The starting design was a helical minibinder of 92 residues, modelled against a winged helix-turn-helix domain-containing protein from Halorussus. Its first helix lay along one helix of the target, and its second reached the end of a neighbouring helix and the loop beyond. The structures and binding effects described here, however plausible, were computed and never measured.

Target sequence: MTSETDSERTDDEGLACVSACSPSAKLVYKLLEYRGRRSQSELIADGGLSRDAVRSGVRSLEDCGVVVEYRDPGDARRKVYELTD

Starting binder sequence: SPELREITEEDEAKIRLYANLYLEVVLEEFESASPEEREAKKEEFLSRLRKSFENWFKNHRIRFSERARRFLRELLAEFRRRLEEAIRRLAQ

Folding the sequences together gives this model.
């Protein structure tokens, strides 16, 4: 497990990057924070964001290093997103 | 219509959760915006929130009943009040 100091520095850098993102990206971040692991379809269903807004938001968060993408264990065609530590 | 369903307490709770998360984002945008930008952003965010709720009702096949209309109206009014309070506070 990483130390809390390392996690806090990583979180601070990521949060600073997220603060510069679009409102849609920030909302995606909040949904992942509250809901945990979500697919694109689930993020769309969670609220009123369009598919394009979710896709663009997830991309921005990945560029910030705060979101990881991997394949859903139950359906390898489905990508899921989760906040990094 | 025969395929529409009534809004439930669970629907209302989920919608309130979404609105609260959205409010957090909007308040951050206000802190970053200039005073002159805030009024226009307020109206933009209210319009987007209303559209999100209308899309929610459509996607979840919720009848736009008197209860649903009242819920939406009251929630949007509360959201507007909170944004106006935030703008006033930031102007001090």
């Amino acid at each position: 497990m990483t130390s809390e100091t390392d996690s806090e520095r990583t979180d601070d850098e990521g949060l600073a990057c997220v603060s510069a993102c679009s409102p849609s990206a920030k909302l995606v971040y909040k949904l992942l924070e509250y809901r945990g692991r979500r697919s694109q379809s689930e993020l769309i269903a969670d609220g009123g964001l369009s598919r394009d807004a979710v896709r663009s938001g997830v991309r921005s968060l990945e560029d910030c290093g705060v979101v990881v993408e991997y394949r859903d264990p139950g359906d390898a065609r489905r990508k899921v997103y989760e906040l990094t530590d | 219509s025969p395929e529409l369903r009534e809004i439930t307490e669970e629907d209302e709770a989920k919608i309130r959760l979404y609105a609260n998360l959205y409010l957090e984002v909007v308040l951050e945008e206000f802190e970053s915006a200039s005073p002159e930008e805030r009024e226009a952003k307020k109206e933009e965010f209210l319009s987007r929130l209303r559209k999100s709720f209308e899309n929610w009702f459509k996607n979840h096949r919720i009848r736009f009943s008197e209860r649903a209309r009242r819920f939406l109206r009251e929630l949007l009014a509360e959201f507007r009040r909170r944004l106006e309070e935030a703008i006033r506070r930031l102007a001090q």

On the binder's first helix, L17, Y18 and V25 made nonpolar contacts, while E24, E28 and E29 paired with the target's K26 and K30. On the second, S52 and W56 rested against the target's D46–G48 stretch. Every substitution below was made in the binder.

The first variant, E24W, replaced a glutamate that formed a salt bridge with the target's K30. It underperformed the starting design in silico and could not be placed reliably on the target. Losing the charge pair may have been responsible.

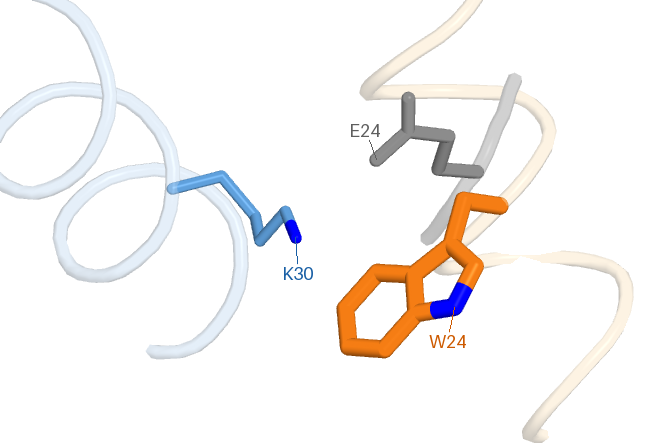
E24W beside the target's K30, with the old side chain gray, the new one orange and target residues blue. Dashes in these pictures mark polar contacts in a single prediction; the text goes by what most predictions agree on, which may be fewer bonds.

L17F/E29G changed a leucine lying against the target's Y34 and a glutamate that touched its P23 and paired with its K26. Predicted affinity decreased, and the binding mode became uncertain. Glycine gives up the charge and favors helices poorly, but either substitution could have been at fault.

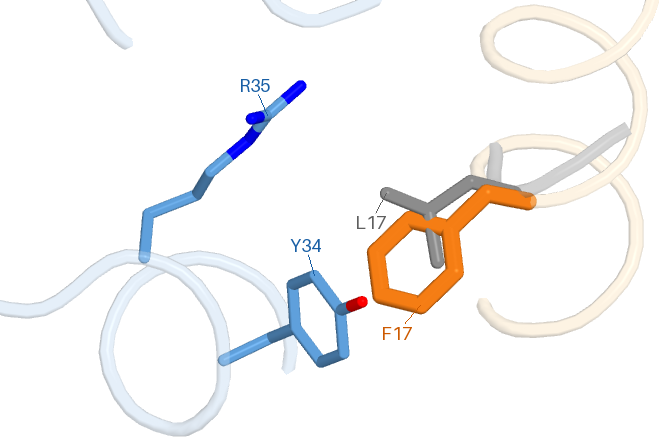
L17F near the target's Y34 and R35, with the variant laid onto the earlier pose.

E29Y altered that same partner of the target's P23 and K26 on its own. It was predicted to weaken binding and gave no dependable arrangement, suggesting that a ring could not stand in for the carboxylate.

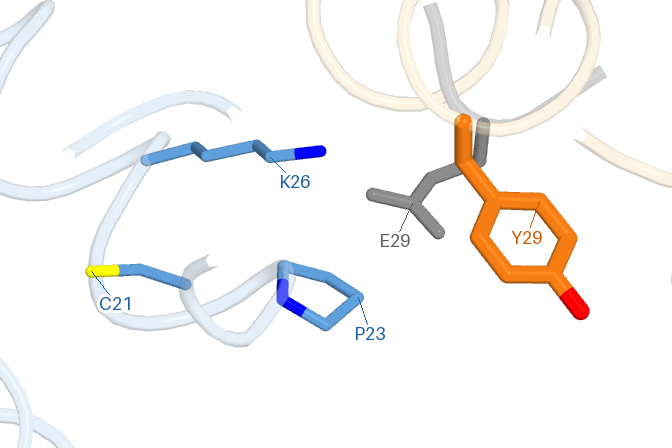
E29Y near the target's C21, P23 and K26, superimposed on the earlier pose.

L21R put a charge in place of a leucine that grazed the target's L27, K30, L31 and Y34. The variant underperformed in silico, with its position unresolved. Arginine was probably ill suited to a largely nonpolar patch bordered by lysine.

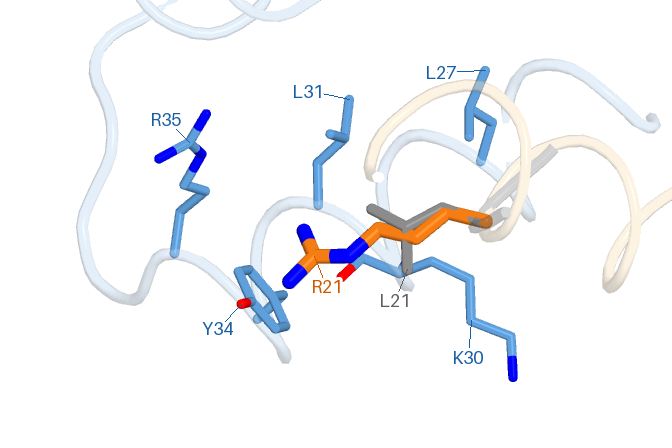
L21R among the target's L27, K30, L31, Y34 and R35, overlaid on the earlier pose.

E28Y removed the other glutamate paired with the target's K30. Predicted affinity fell, and no trustworthy complex emerged. At this stage the design may have depended on its charge pairs to settle into place.

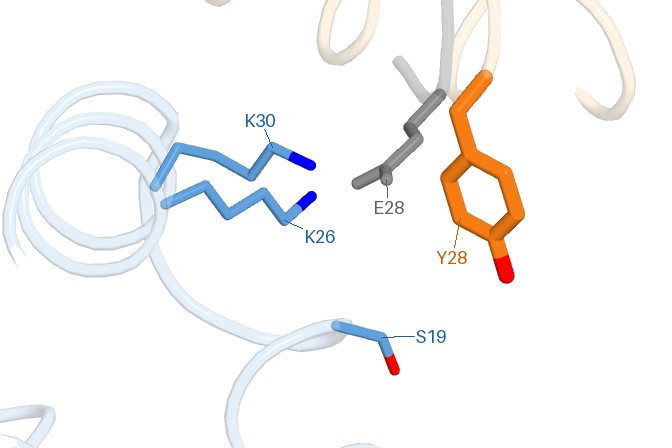
E28Y with the target's S19, K26 and K30.

L21A/E24L shortened the leucine near the target's L27 and L31 and removed a salt bridge to its K30. The pair was predicted to weaken binding. Docking was again uncertain, and the costs of the two changes could not be separated.

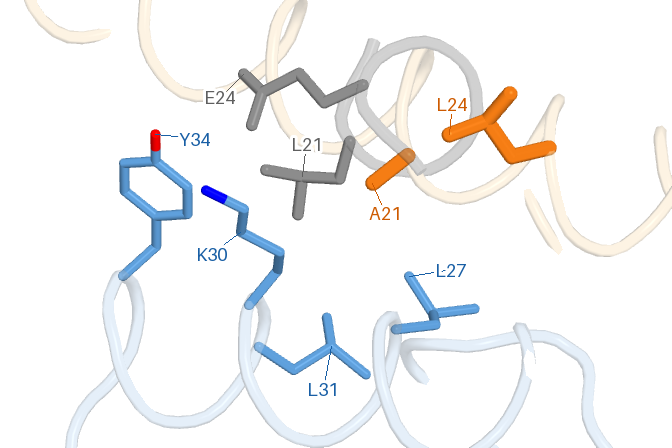
L21A/E24L with the target's L27, K30, L31 and Y34.

In L17R/E29M, the residues replaced were those meeting the target's Y34 and its P23 and K26. This variant underperformed in silico and lacked a well-defined placement. Like the other substitutions at position 29, it removed the acid, although the arginine may also have contributed.

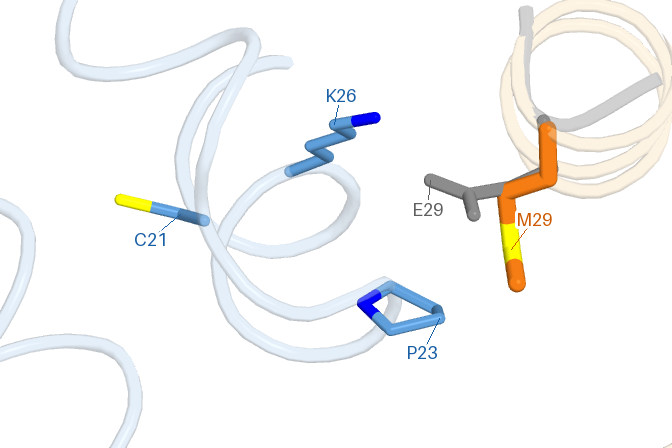
E29M with the target's C21, P23 and K26.

Y22F/V25T changed a tyrosine that brushed the target's L27 and a valine set against its P23 and K26. Predicted affinity decreased, leaving no reliable contacts to interpret. Threonine is more polar than valine and less favorable in a helix, but the lost tyrosine hydroxyl could also have mattered.

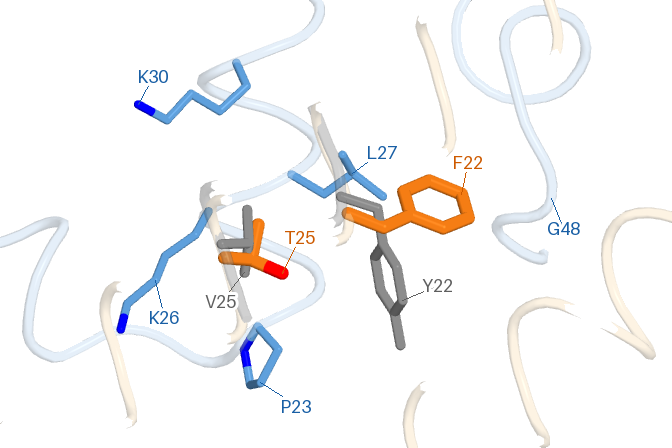
Y22F/V25T near the target's P23, K26, L27, K30 and G48, laid onto the earlier pose.

Y18M replaced a tyrosine that lay against the target's L27 and G47. It outperformed the starting design by a wide margin in silico and became the best design so far. Methionine kept the contact with G47. Elsewhere, the binder's R48 reached the target's P23, and the binder's N55 met the target's G48 and hydrogen-bonded to its backbone. A slimmer, flexible side chain probably let the second helix sit closer.

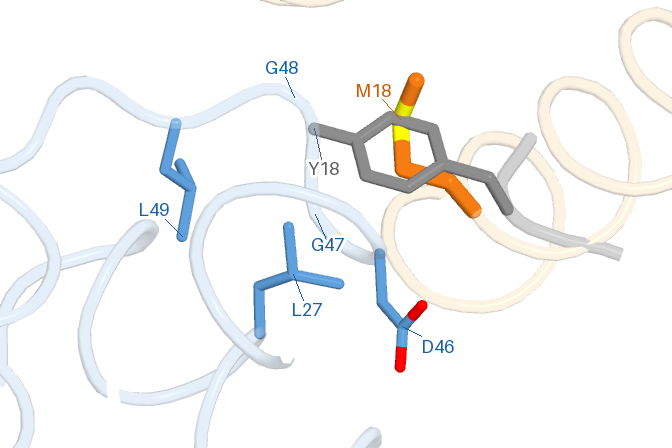
Y18M with the target's L27, D46, G47, G48 and L49.

On that background, L21F enlarged a leucine now resting on the target's K30 and L31. It was predicted to weaken binding. The ring kept both contacts and added the target's L27 and Y34, so the contacts alone did not explain the decline.

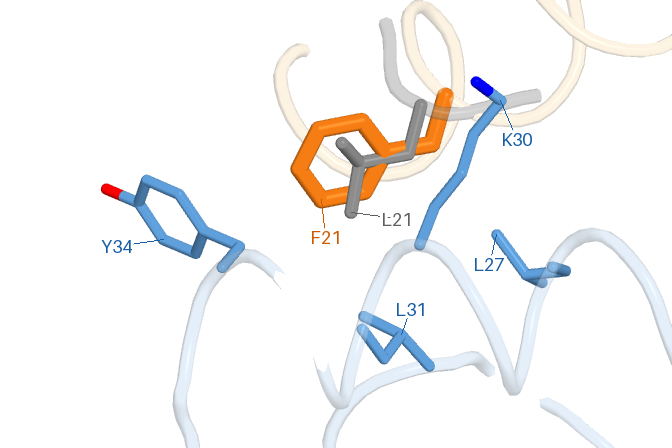
L21F with the target's L27, K30, L31 and Y34.

R48F exchanged the arginine touching the target's P23 for an aromatic residue. Predicted affinity increased greatly, and Y18M/R48F became the best design so far. The ring lay against the target's P23, S24, L27 and L49, a mostly nonpolar surface that presumably suited it better than a charge. The binder's M18 and L21 gained contacts with the target's L27 and Y34 respectively, and its Y22 shifted from L27 to K26. The salt bridge from the binder's E28 to the target's K30 disappeared, so it was evidently dispensable in this setting.

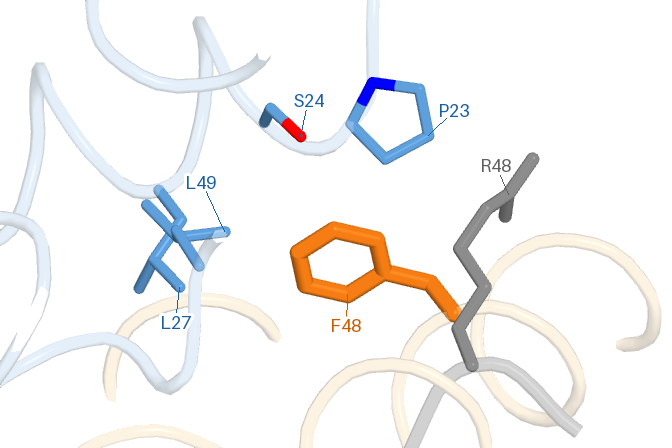
R48F with the target's P23, S24, L27 and L49.

L21Q introduced an amide where leucine touched the target's K30, L31 and Y34. The variant underperformed badly in silico. Glutamine lost L31, although a like-charge approach between the binder's E24 and the target's E33 also vanished. Since larger, charged and polar replacements had all fared worse, the site appeared to prefer both the shape and the nonpolar character of leucine.

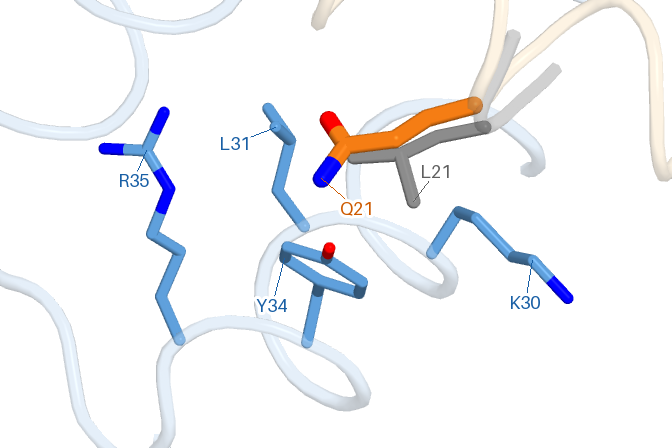
L21Q with the target's K30, L31, Y34 and R35.

V25L/W56Y changed a valine against the target's K26 and K30 and a tryptophan spanning its A45 to G48. The pair was predicted to strengthen binding and was carried forward into the best design so far. Leucine kept both lysine contacts, tyrosine only skimmed A45 and G48, and the binder's E24 lost its close packing with the target's K30. Leucine's helix preference or the smaller ring may have helped, but neither substitution was tested alone.

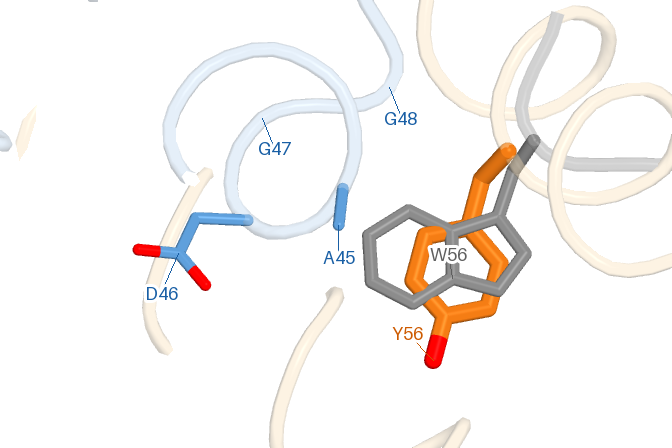
W56Y with the target's A45, D46, G47 and G48.

N59R replaced an asparagine hydrogen-bonded to the backbone of the target's I44 and L49. Predicted affinity dropped sharply. Arginine still touched I44 but made neither bond, and the binder's H60 lost its bond to the backbone of the target's A45. The short amide seemed to have the right reach for these backbone groups.

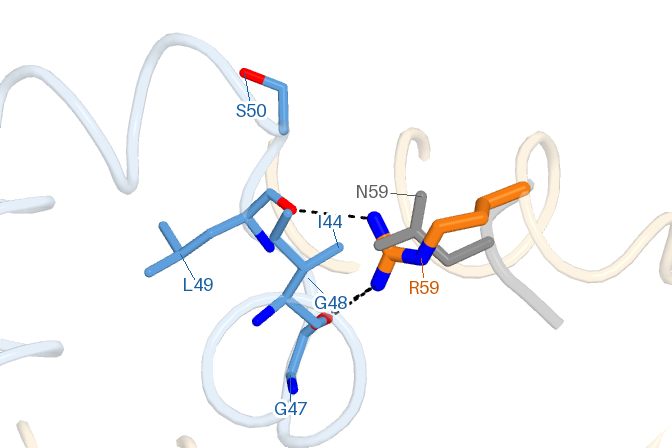
N59R with the target's I44, G47, G48, L49 and S50.

M18P altered the methionine that bridged the target's L27 and G47. It underperformed the best design so far in silico. Proline touched only L27, and the bonds from the binder's N59 and H60 to the target's I44 and A45 were lost. Its short reach and tendency to distort helices were likely causes.

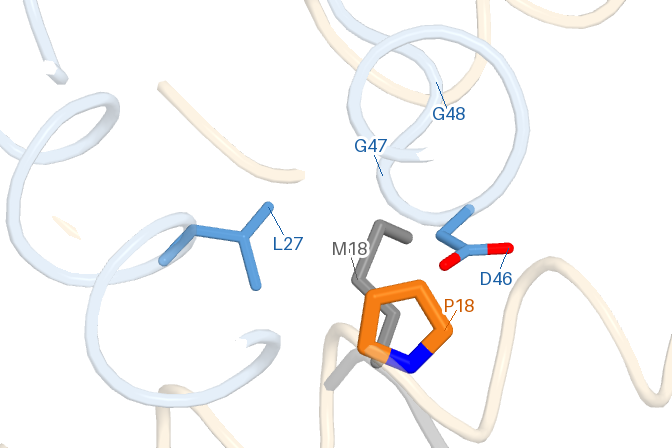
M18P with the target's L27, D46, G47 and G48.

Y22H substituted a smaller ring for the tyrosine against the target's P23 and K26. Predicted affinity was essentially unchanged, and tyrosine was retained. Histidine touched only P23, implying that the contact with K26 added little.

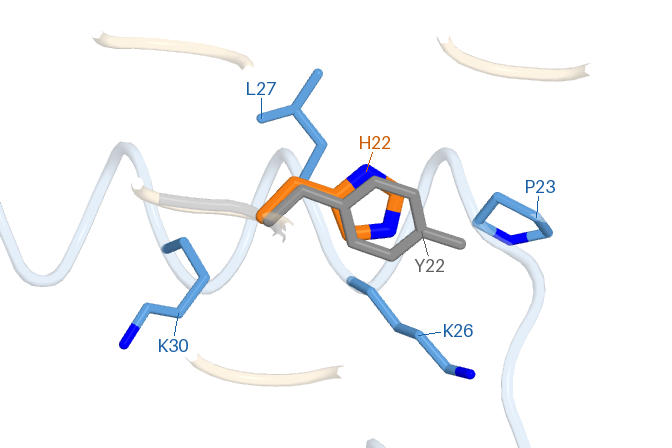
Y22H with the target's P23, K26, L27 and K30.

F48L changed the ring that covered the target's P23, S24, L27 and L49. It was predicted to weaken binding greatly. Leucine reached only P23 and L27, and the bonds from the binder's N59 and H60 to the target's I44 and A45 were again lost. Nonpolar character was apparently insufficient without the breadth of the ring.

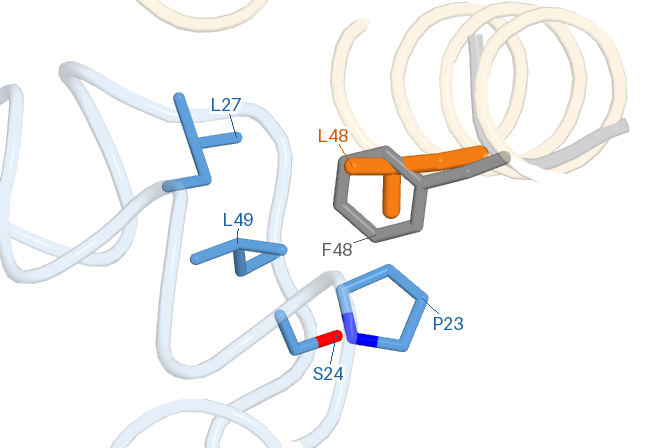
F48L with the target's P23, S24, L27 and L49.

Y56L replaced the tyrosine in light contact with the target's A45 and G48. The variant underperformed in silico. Leucine grazed only G48, while the binder's N55 lost its packing there and its N59 lost both backbone bonds. The ring may have supported its neighbours more than its own sparse contacts suggested.

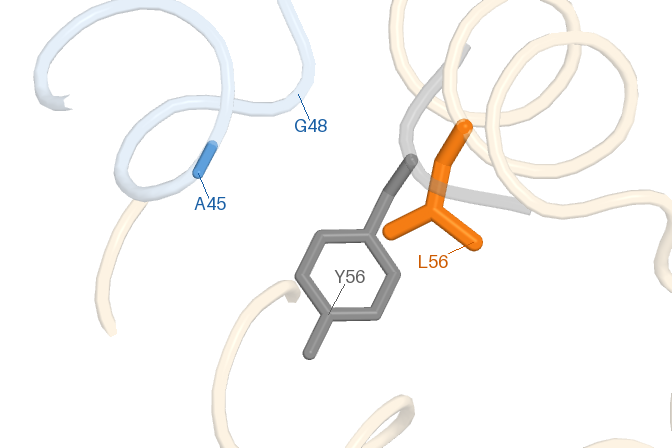
Y56L with the target's A45 and G48.

E44N shortened and neutralized a glutamate resting on the target's P23. Predicted affinity decreased steeply, and asparagine made no lasting contact with the target. Lost reach was one likely cause, and losing a negative charge near the target's K26 may have been another.

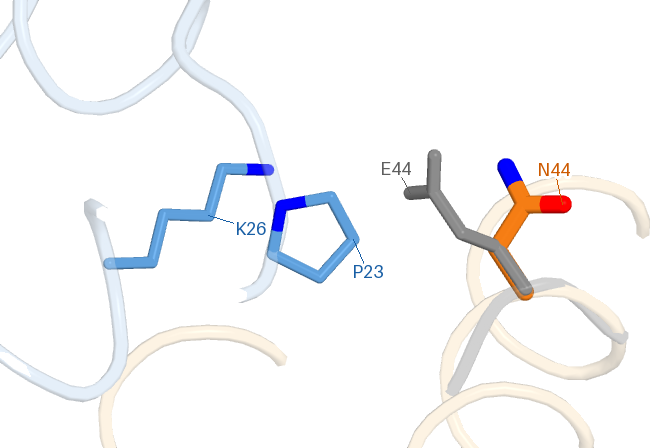
E44N with the target's P23 and K26.

The best design overall was Y18M/V25L/R48F/W56Y, which far outperformed the start in silico and had a confidently predicted interface.

Final binder sequence: SPELREITEEDEAKIRLMANLYLELVLEEFESASPEEREAKKEEFLSFLRKSFENYFKNHRIRFSERARRFLRELLAEFRRRLEEAIRRLAQ

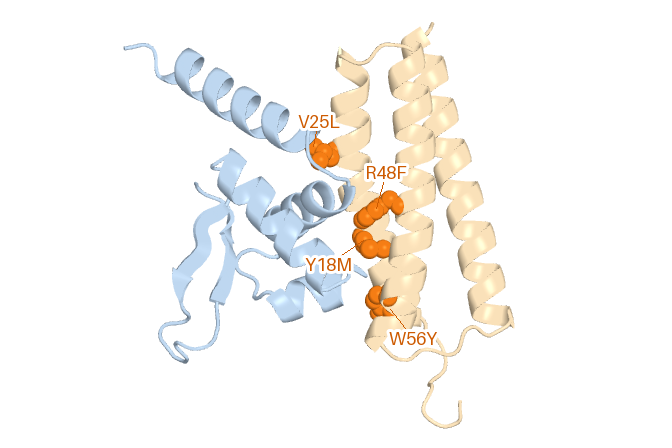
The final complex, with the target pale blue, the binder pale orange and the side chains that differ from the start as orange spheres.

For this target, the predictions favored well-fitted nonpolar side chains at the centre of the interface: an aromatic ring at binder position 48 over the target's P23, S24, L27 and L49, a flexible methionine at 18 between its L27 and G47, and leucine at 21 beside its Y34. Leucine at 25 and tyrosine at 56 were favored as a pair, while position 22 accepted histidine as readily as tyrosine.

Around that centre, the predictions favored glutamates at binder positions 24 and 29 for the target's K30 and K26, and another at 44 against its P23. The exposed backbone from the target's I44 to L49 was met by the binder's polar S52, N59 and H60, with the asparagine's short amide preferred to arginine. The changes to avoid were removing those acids, placing charge, polarity or extra bulk at 21, putting proline at 18, and trading the rings at 48 or 56 for leucine.